The target is the dual-action ribosomal maturation protein DarP.

Target sequence: MKQKPEDWLNDVPDNQEDDEDDEIIWVSKSEIKRDAEALKDLGAELVDLGKNALEKIPLDDDLRAAVELAQRITREGRRRQLQLIGKLLRARDPEPIQIALDKLNNRHNQQVALFHKLEQLRDRLITEGDDVIPEILALYSHADRQQLRSLVRNAQKEKAANKPPKAARQIFQYLRELAETTN

Starting minibinder sequence: DEDDEQFRRKAEELARLVSALVDMGMAELEEAGEETEEAYEALLAAIREALENFYNEELVDEAFERFEAAQ

The two are predicted to dock like this:
Amino acid sequence: MKQKPEDWLNDVPDNQEDDEDDEIIWVSKSEIKRDAEALKDLGAELVDLGKNALEKIPLDDDLRAAVELAQRITREGRRRQLQLIGKLLRARDPEPIQIALDKLNNRHNQQVALFHKLEQLRDRLITEGDDVIPEILALYSHADRQQLRSLVRNAQKEKAANKPPKAARQIFQYLRELAETTN
Amino acid sequence: DEDDEQFRRKAEELARLVSALVDMGMAELEEAGEETEEAYEALLAAIREALENFYNEELVDEAFERFEAAQ
């Protein structure tokens, strides 16, 4: 049975019970290696996080301070700090940290993948025209066929006339709105 | 050295995301007839702030430098 796009797009507008199913699927595969290199790599991922994302990771005060220091120092000193973070992780159970990181990354990566898929659909609509519309309707059954055809014609005219790509941007926005309302 | 290569790769990927978010924001501005220089700069600032929630500031800075260089 084909999975509908709404299962992976549902995280954007409303948080339905589908979040629990998504967590179960990827959490069951998130077991972490205990070797020193894997823990150093986990530390590096933590250092790459922004402020709000790091707040969602269950770090105790000492480990959190070590990660935040690594974010502030130069890259020359960061390698040594990453080794320390790896040792601190080894003294703890890293699984709750990895689970939280995987959950955070999975939702973010799904959003990024959605944006890239919508960009590719927009480009195909402009290049291939009406041949792509049945594929769009299969993904988003509530799409307005005539509105989509009108936007595609306008985008093709803009491209041919070397005008600003306003209609192309409207196609992307329409596709995003369809993805957000497919629940 | 290897860290610099990984940093550059991540920054390039993030710059593509910046471009997509700019296109989305510009579509809204163009529909409203509000595509001024001030509105564009405000859009970039809002995107930067949103990305800094998820990405380290150093990486976001590099991604914006790459995005702007490609304009």

All structures and effects on binding described here are computed, not measured.

The first mutant carries E28→I, N53→D and F54→K. In the starting binder, E28 on helix 1 grazes target Q173. On helix 2, N53 hydrogen-bonds to target N52 and A53, while F54 rests against target L104 and H108 and makes a backbone hydrogen bond to target G50. The mutant ranks far worse and cannot be placed reliably on the target. A charge in the nonpolar site of F54 is a plausible cause, although the replacements are not separated.

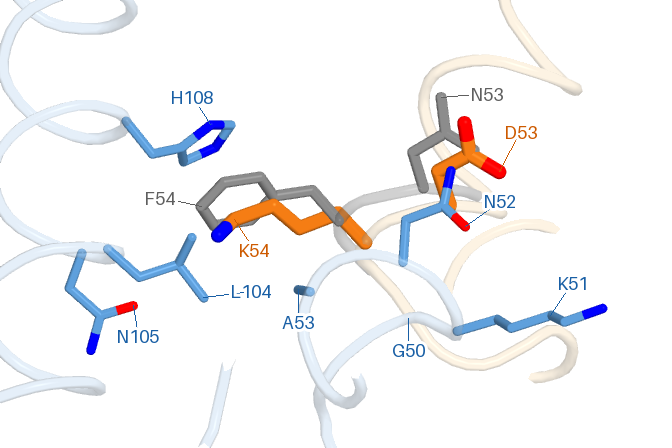
F54→K and N53→D overlaid on the starting pose near target N52, L104 and H108, with old side chains gray, new ones orange and target residues blue. In every panel, a dashed line is a polar contact in that particular model; only those that persist from model to model count as bonds in the text.

The next mutant combines D4→E, N53→S and F54→Q, changing the same helix 2 pair and a helix 1 aspartate that forms a salt bridge with target R75. This set is predicted to impair binding severely, and no dependable pose emerges. Serine and glutamine are neutral, so lost packing at binder positions 53 and 54 may matter even without added charge.

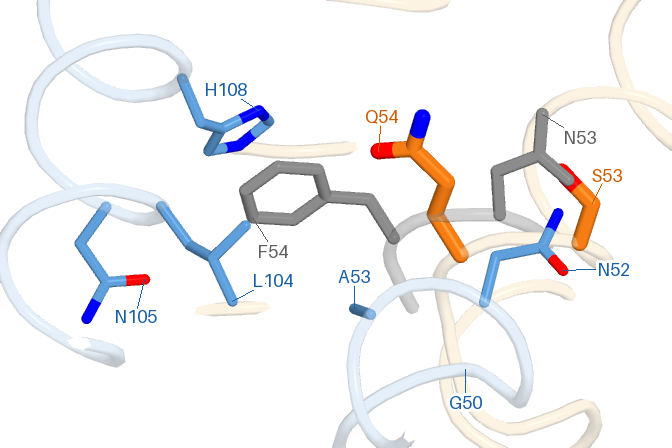
F54→Q and N53→S beside target G50, N52, L104 and H108.

D3→N, Y55→T and E58→N are tested together. Binder D3 only brushes target R79, the loop residue Y55 lies against target H108 and hydrogen-bonds to it, and E58 on helix 3 forms salt bridges with target R75 and R78. By the model, the mutant is much less likely to bind, and its position is uncertain. Threonine probably lacks the reach of tyrosine, and asparagine offers the arginines no countercharge.

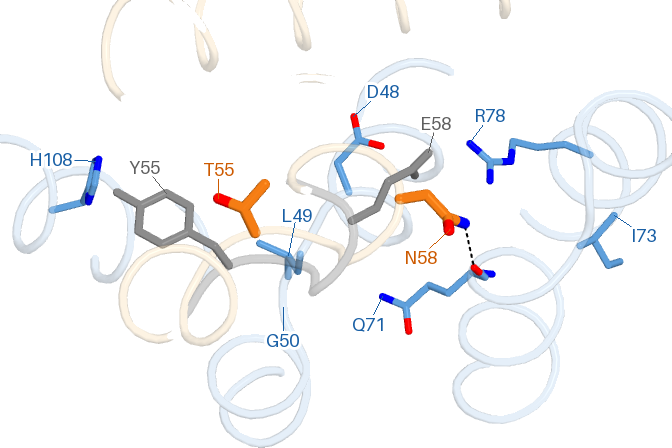
Y55→T and E58→N with target D48, R78 and H108.

D4→E returns alongside A50→Q and E52→G on helix 2. Binder D4 pairs with target R75, A50 has no stable target contact, and E52 lightly touches target G50 and K51. The modelled interaction gets stronger, and this mutant becomes the parent sequence for further replacements. E4 keeps the salt bridge, Q50 and G52 add no contacts, and binder A20 gains packing against target F115 and F172. The contacts at the replaced positions do not explain the gain.

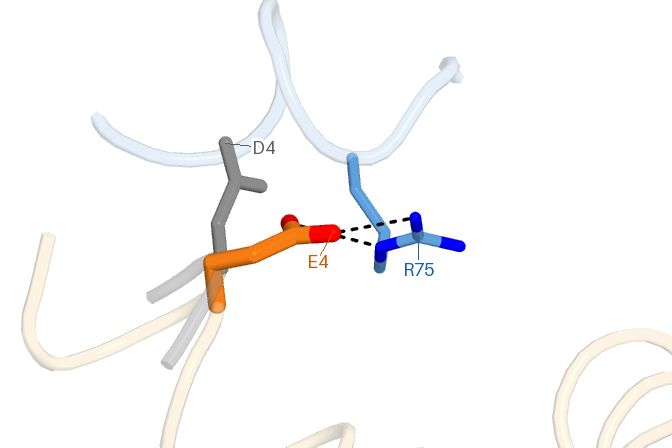
D4→E next to target R75.

Q6→R alone changes a helix 1 glutamine that has no lasting contact with the target. It is predicted to improve binding and is carried forward. R6 forms salt bridges with target E45 and D48, leans on target A44 and hydrogen-bonds to its backbone. Elsewhere, binder L21 gains contact with target W8, and binder L17 loses target V112. The likely benefit is a long, positive side chain that reaches an acidic patch.

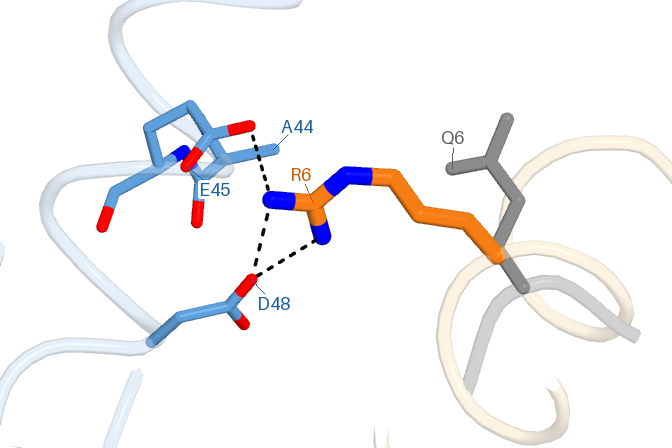
Q6→R with target A44, E45 and D48.

A20→I, M26→L and E31→Q all fall on helix 1. In the parent sequence, A20 sits against target F115, M26 lies along target R169, and E31 has no consistent partner. The mutant ranks far worse, with no trustworthy placement. Branched isoleucine may crowd a space that fits alanine, but the other replacements could contribute.

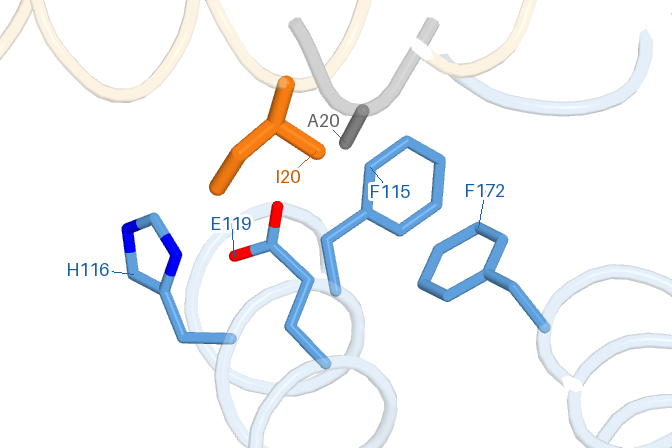
A20→I overlaid on the parent pose near target F115, H116, E119 and F172.

Another mutant carries L21→F, F54→V and E58→Y. Binder L21 nestles against target W8 and F115, F54 covers target L104 and H108, and E58 pairs with target R75 and R78. Predicted binding is greatly impaired, and the model settles on no clear arrangement. Extra bulk at position 21, reduced bulk at 54 and lost charge at 58 are all possible causes.

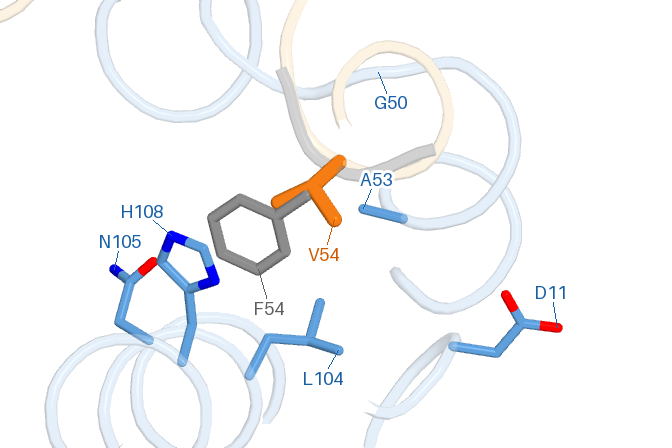
F54→V superimposed on the parent pose beside target G50, L104 and H108.

D1→E, L21→V and A46→S alter the binder's N-terminal salt bridge to target R79, the leucine against target W8 and F115, and a helix 2 contact with target P5. The modelled interaction gets much weaker, leaving no reliable pose. Valine is shorter than leucine and less suited to a helix, so it may fit the aromatic patch poorly, though its effect is not isolated.

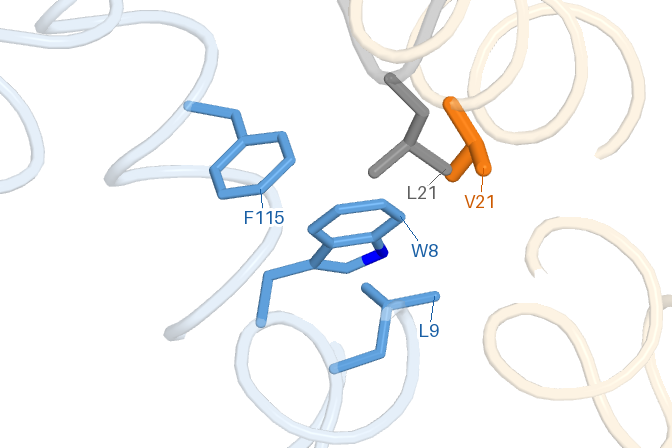
L21→V overlaid on the parent pose with target W8, L9 and F115.

L14→A, E31→Q and E41→Q replace binder residues that lack steady target contacts, the first two on helix 1 and the third on helix 2. The mutant ranks far better and becomes the parent sequence. Q31 now lies against target Q170 and hydrogen-bonds to target Q173, while A14 and Q41 still have no stable partner. Binder E13 gains a hydrogen bond to target H108 and packing on target V112. Against this, binder R6 loses its hydrogen bond to target A44, and binder E2 approaches the like-charged target D41.

The Q31 amide, which can both donate and accept hydrogen bonds, plausibly suits the target glutamines. However, E31→Q also appears in the poorly ranked mutant with A20→I and M26→L, and its companions here may act indirectly, so the credit belongs to the set.

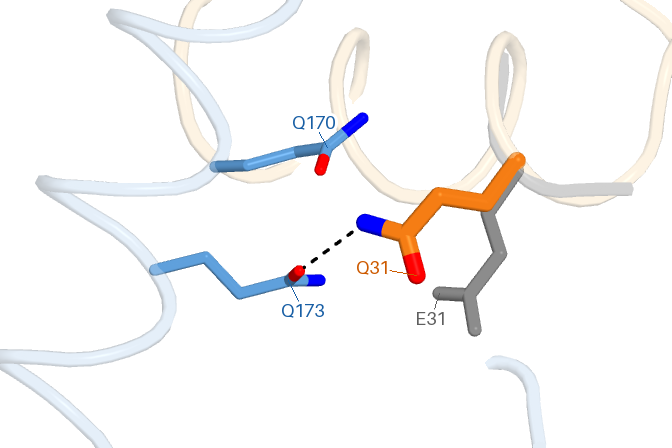
E31→Q beside target Q170 and Q173.

K10→R, L17→Y and Q50→V come next. Binder K10 forms salt bridges with target E45 and D48, and L17 touches target V112 and F115. In this parent sequence, Q50 contacts target E6 and L9 and hydrogen-bonds to the backbone of the former. The model finds the mutant less likely to bind. R10 keeps only the bridge to target D48, and V50 disengages. Y17 adds contacts with target H108 and Q111, including a hydrogen bond to the latter, but binder E13 loses its bond to target H108 and binder L21 loses target F115. The larger ring may make its contacts at the expense of its neighbours.

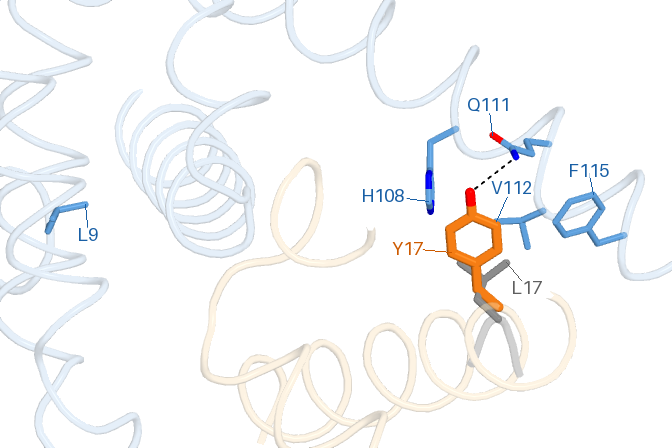
L17→Y among target H108, Q111, V112 and F115.

R6→K is then combined with N53→Q and F54→Q. Binder R6 now only skims target A44, E45 and D48, whereas N53 still engages target N52 and A53, and F54 target G50, L104 and H108. The replacements are predicted to impair binding. K6 makes marginal contact with target D41, and Q53 loses the hydrogen bonds to target N52. Q54 retains target G50 and H108 but loses L104. A looser fit at the end of helix 2 is a likely explanation.

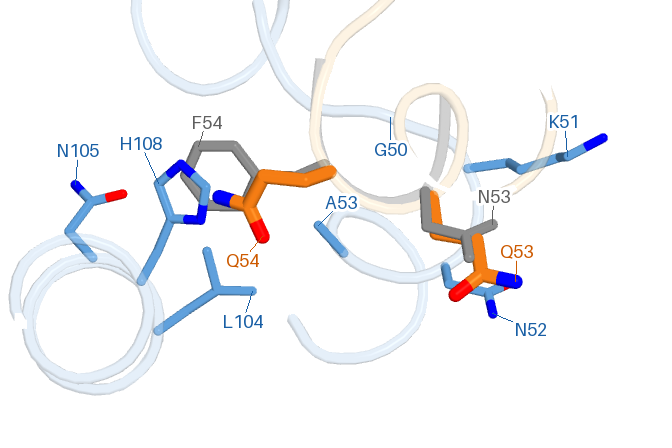
F54→Q and N53→Q near target N52, A53, L104 and H108.

A further mutant carries K10→R, L43→I and N56→D. Binder K10 pairs with target E45 and D48, and L43 grazes target P5. The loop residue N56 rests on target D48 and hydrogen-bonds to the backbone of target V47 and D48. The modelled interaction becomes far weaker. R10 loses its salt bridges, I43 has no stable contact, and D56 gives up the bond to target V47 while placing a negative charge beside target D48. Binder E4 and G52 also lose their links to target R75 and K51, respectively. Repulsion and lost charge pairing at the acidic patch probably act together.

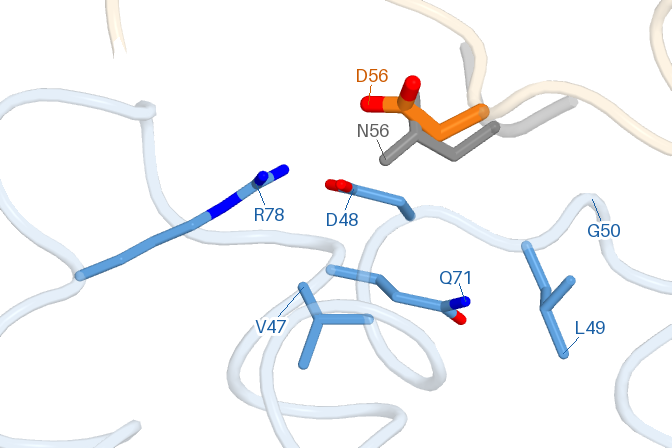
N56→D with target V47, D48 and R78.

A20→I and M26→L are tried again, this time with E58→Q. Binder A20 fits against target F115 and F172, M26 against target R169, and E58 lies on target R75 while pairing with target R78. This mutant is far less likely to bind, by the model, and its pose is unresolved. Both mutants containing I20 and L26 fare badly, which casts suspicion on that pair without distinguishing them or clearing E58→Q.

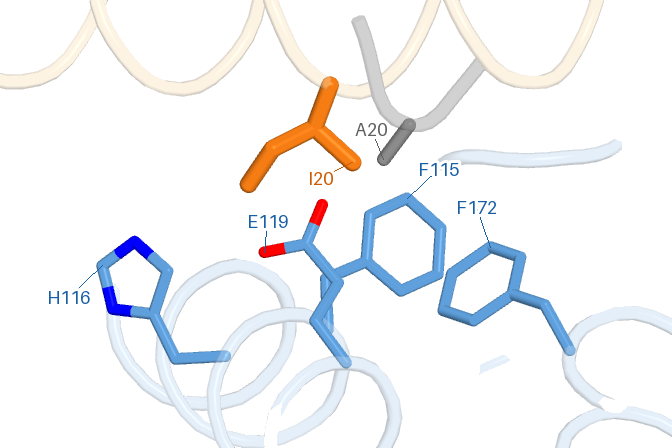
A20→I superimposed on the parent pose beside target F115, E119 and F172.

R6→K, A20→F and L21→F change the loosely engaged binder arginine, the alanine against target F115 and F172, and the leucine against target W8, L9 and F115. The result ranks far worse, and the model cannot position it with confidence. Adjacent phenylalanines may be too bulky for helix 1 to seat on this surface, despite their hydrophobicity.

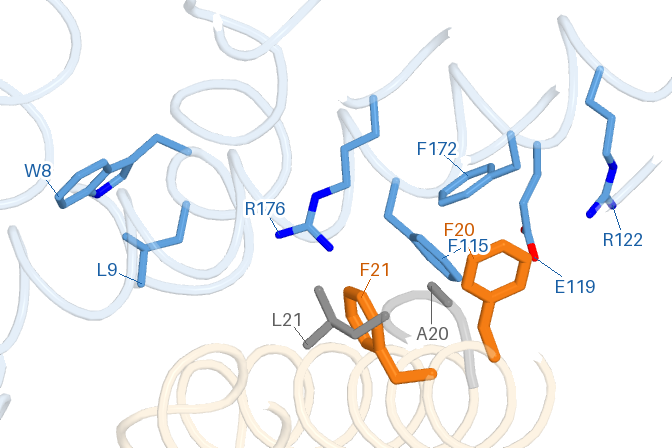
A20→F and L21→F with target W8, L9, F115 and F172.

F54→L is tested alone, replacing the binder ring that lies against target L104 and H108. The modelled interaction gets weaker. L54 keeps the backbone hydrogen bond to target G50 but loses the side-chain packing, and binder L17 and L21 lose target V112 and F115, respectively. This mutant isolates position 54 and suggests that hydrophobicity alone does not substitute for the size and flat shape of phenylalanine. The mutants carrying lysine, glutamine or valine there are consistent with that reading.

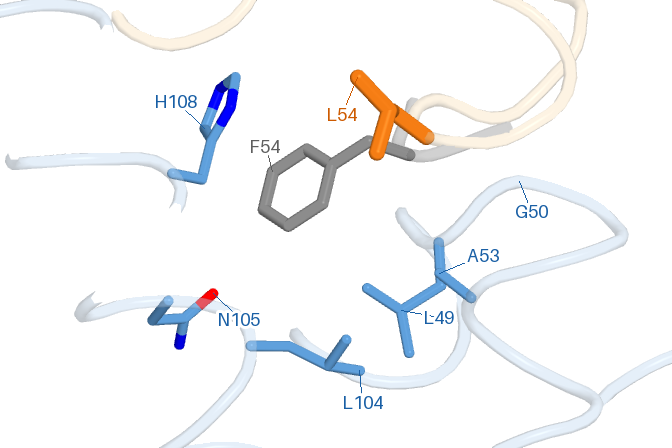
F54→L beside target G50, L104 and H108.

The best design overall carries D4→E, Q6→R, L14→A, E31→Q, E41→Q, A50→Q and E52→G. It ranks far better than the starting binder, and its interface is predicted with confidence.

Final sequence: DEDEERFRRKAEEAARLVSALVDMGMAELEQAGEETEEAYQALLAAIREQLGNFYNEELVDEAFERFEAAQ

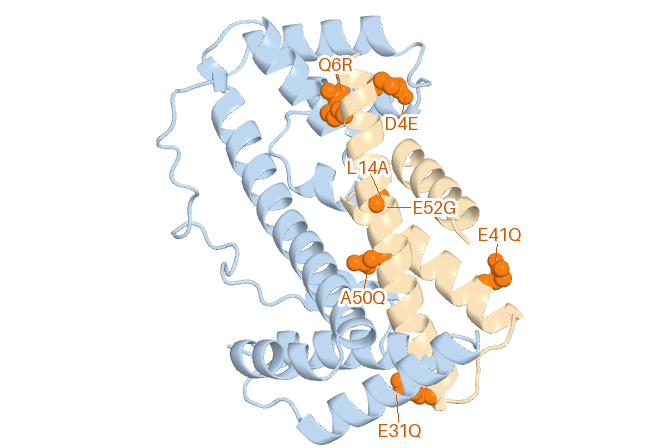
The final complex, with the target pale blue, the binder pale orange and side chains that differ from the start as orange spheres.

Against DarP, the predictions favor a binder whose helix 1 presents a closely fitted nonpolar face: L17, a small A20, L21 and M24, covering target W8, L9, V112, F115 and F172. Complementary polar groups flank this face. Binder K10 supplies positive charge to target E45 and D48, and R6 helps when introduced, although its contacts later fade. Acidic binder residues D23, E30 and E35 meet target R122, K166 and R169, while E4 and E58 meet target R75 and R78. Neutral amides at binder positions 31 and 50 hydrogen-bond to target Q173 and the backbone of target E6.

The predictions also favor keeping binder residues 53 to 56 intact, with asparagines at 53 and 56 for hydrogen bonds along target V47 to A53, and aromatic rings at 54 and 55 for the surface around target L104 and H108. They argue against removing the F54 ring, enlarging positions 17 or 20, resizing L21, exchanging K10 for arginine, neutralizing E58 or placing an acid beside target D48. Of these cautions, only the first is supported by a single replacement, and the rest are inferred from combined changes.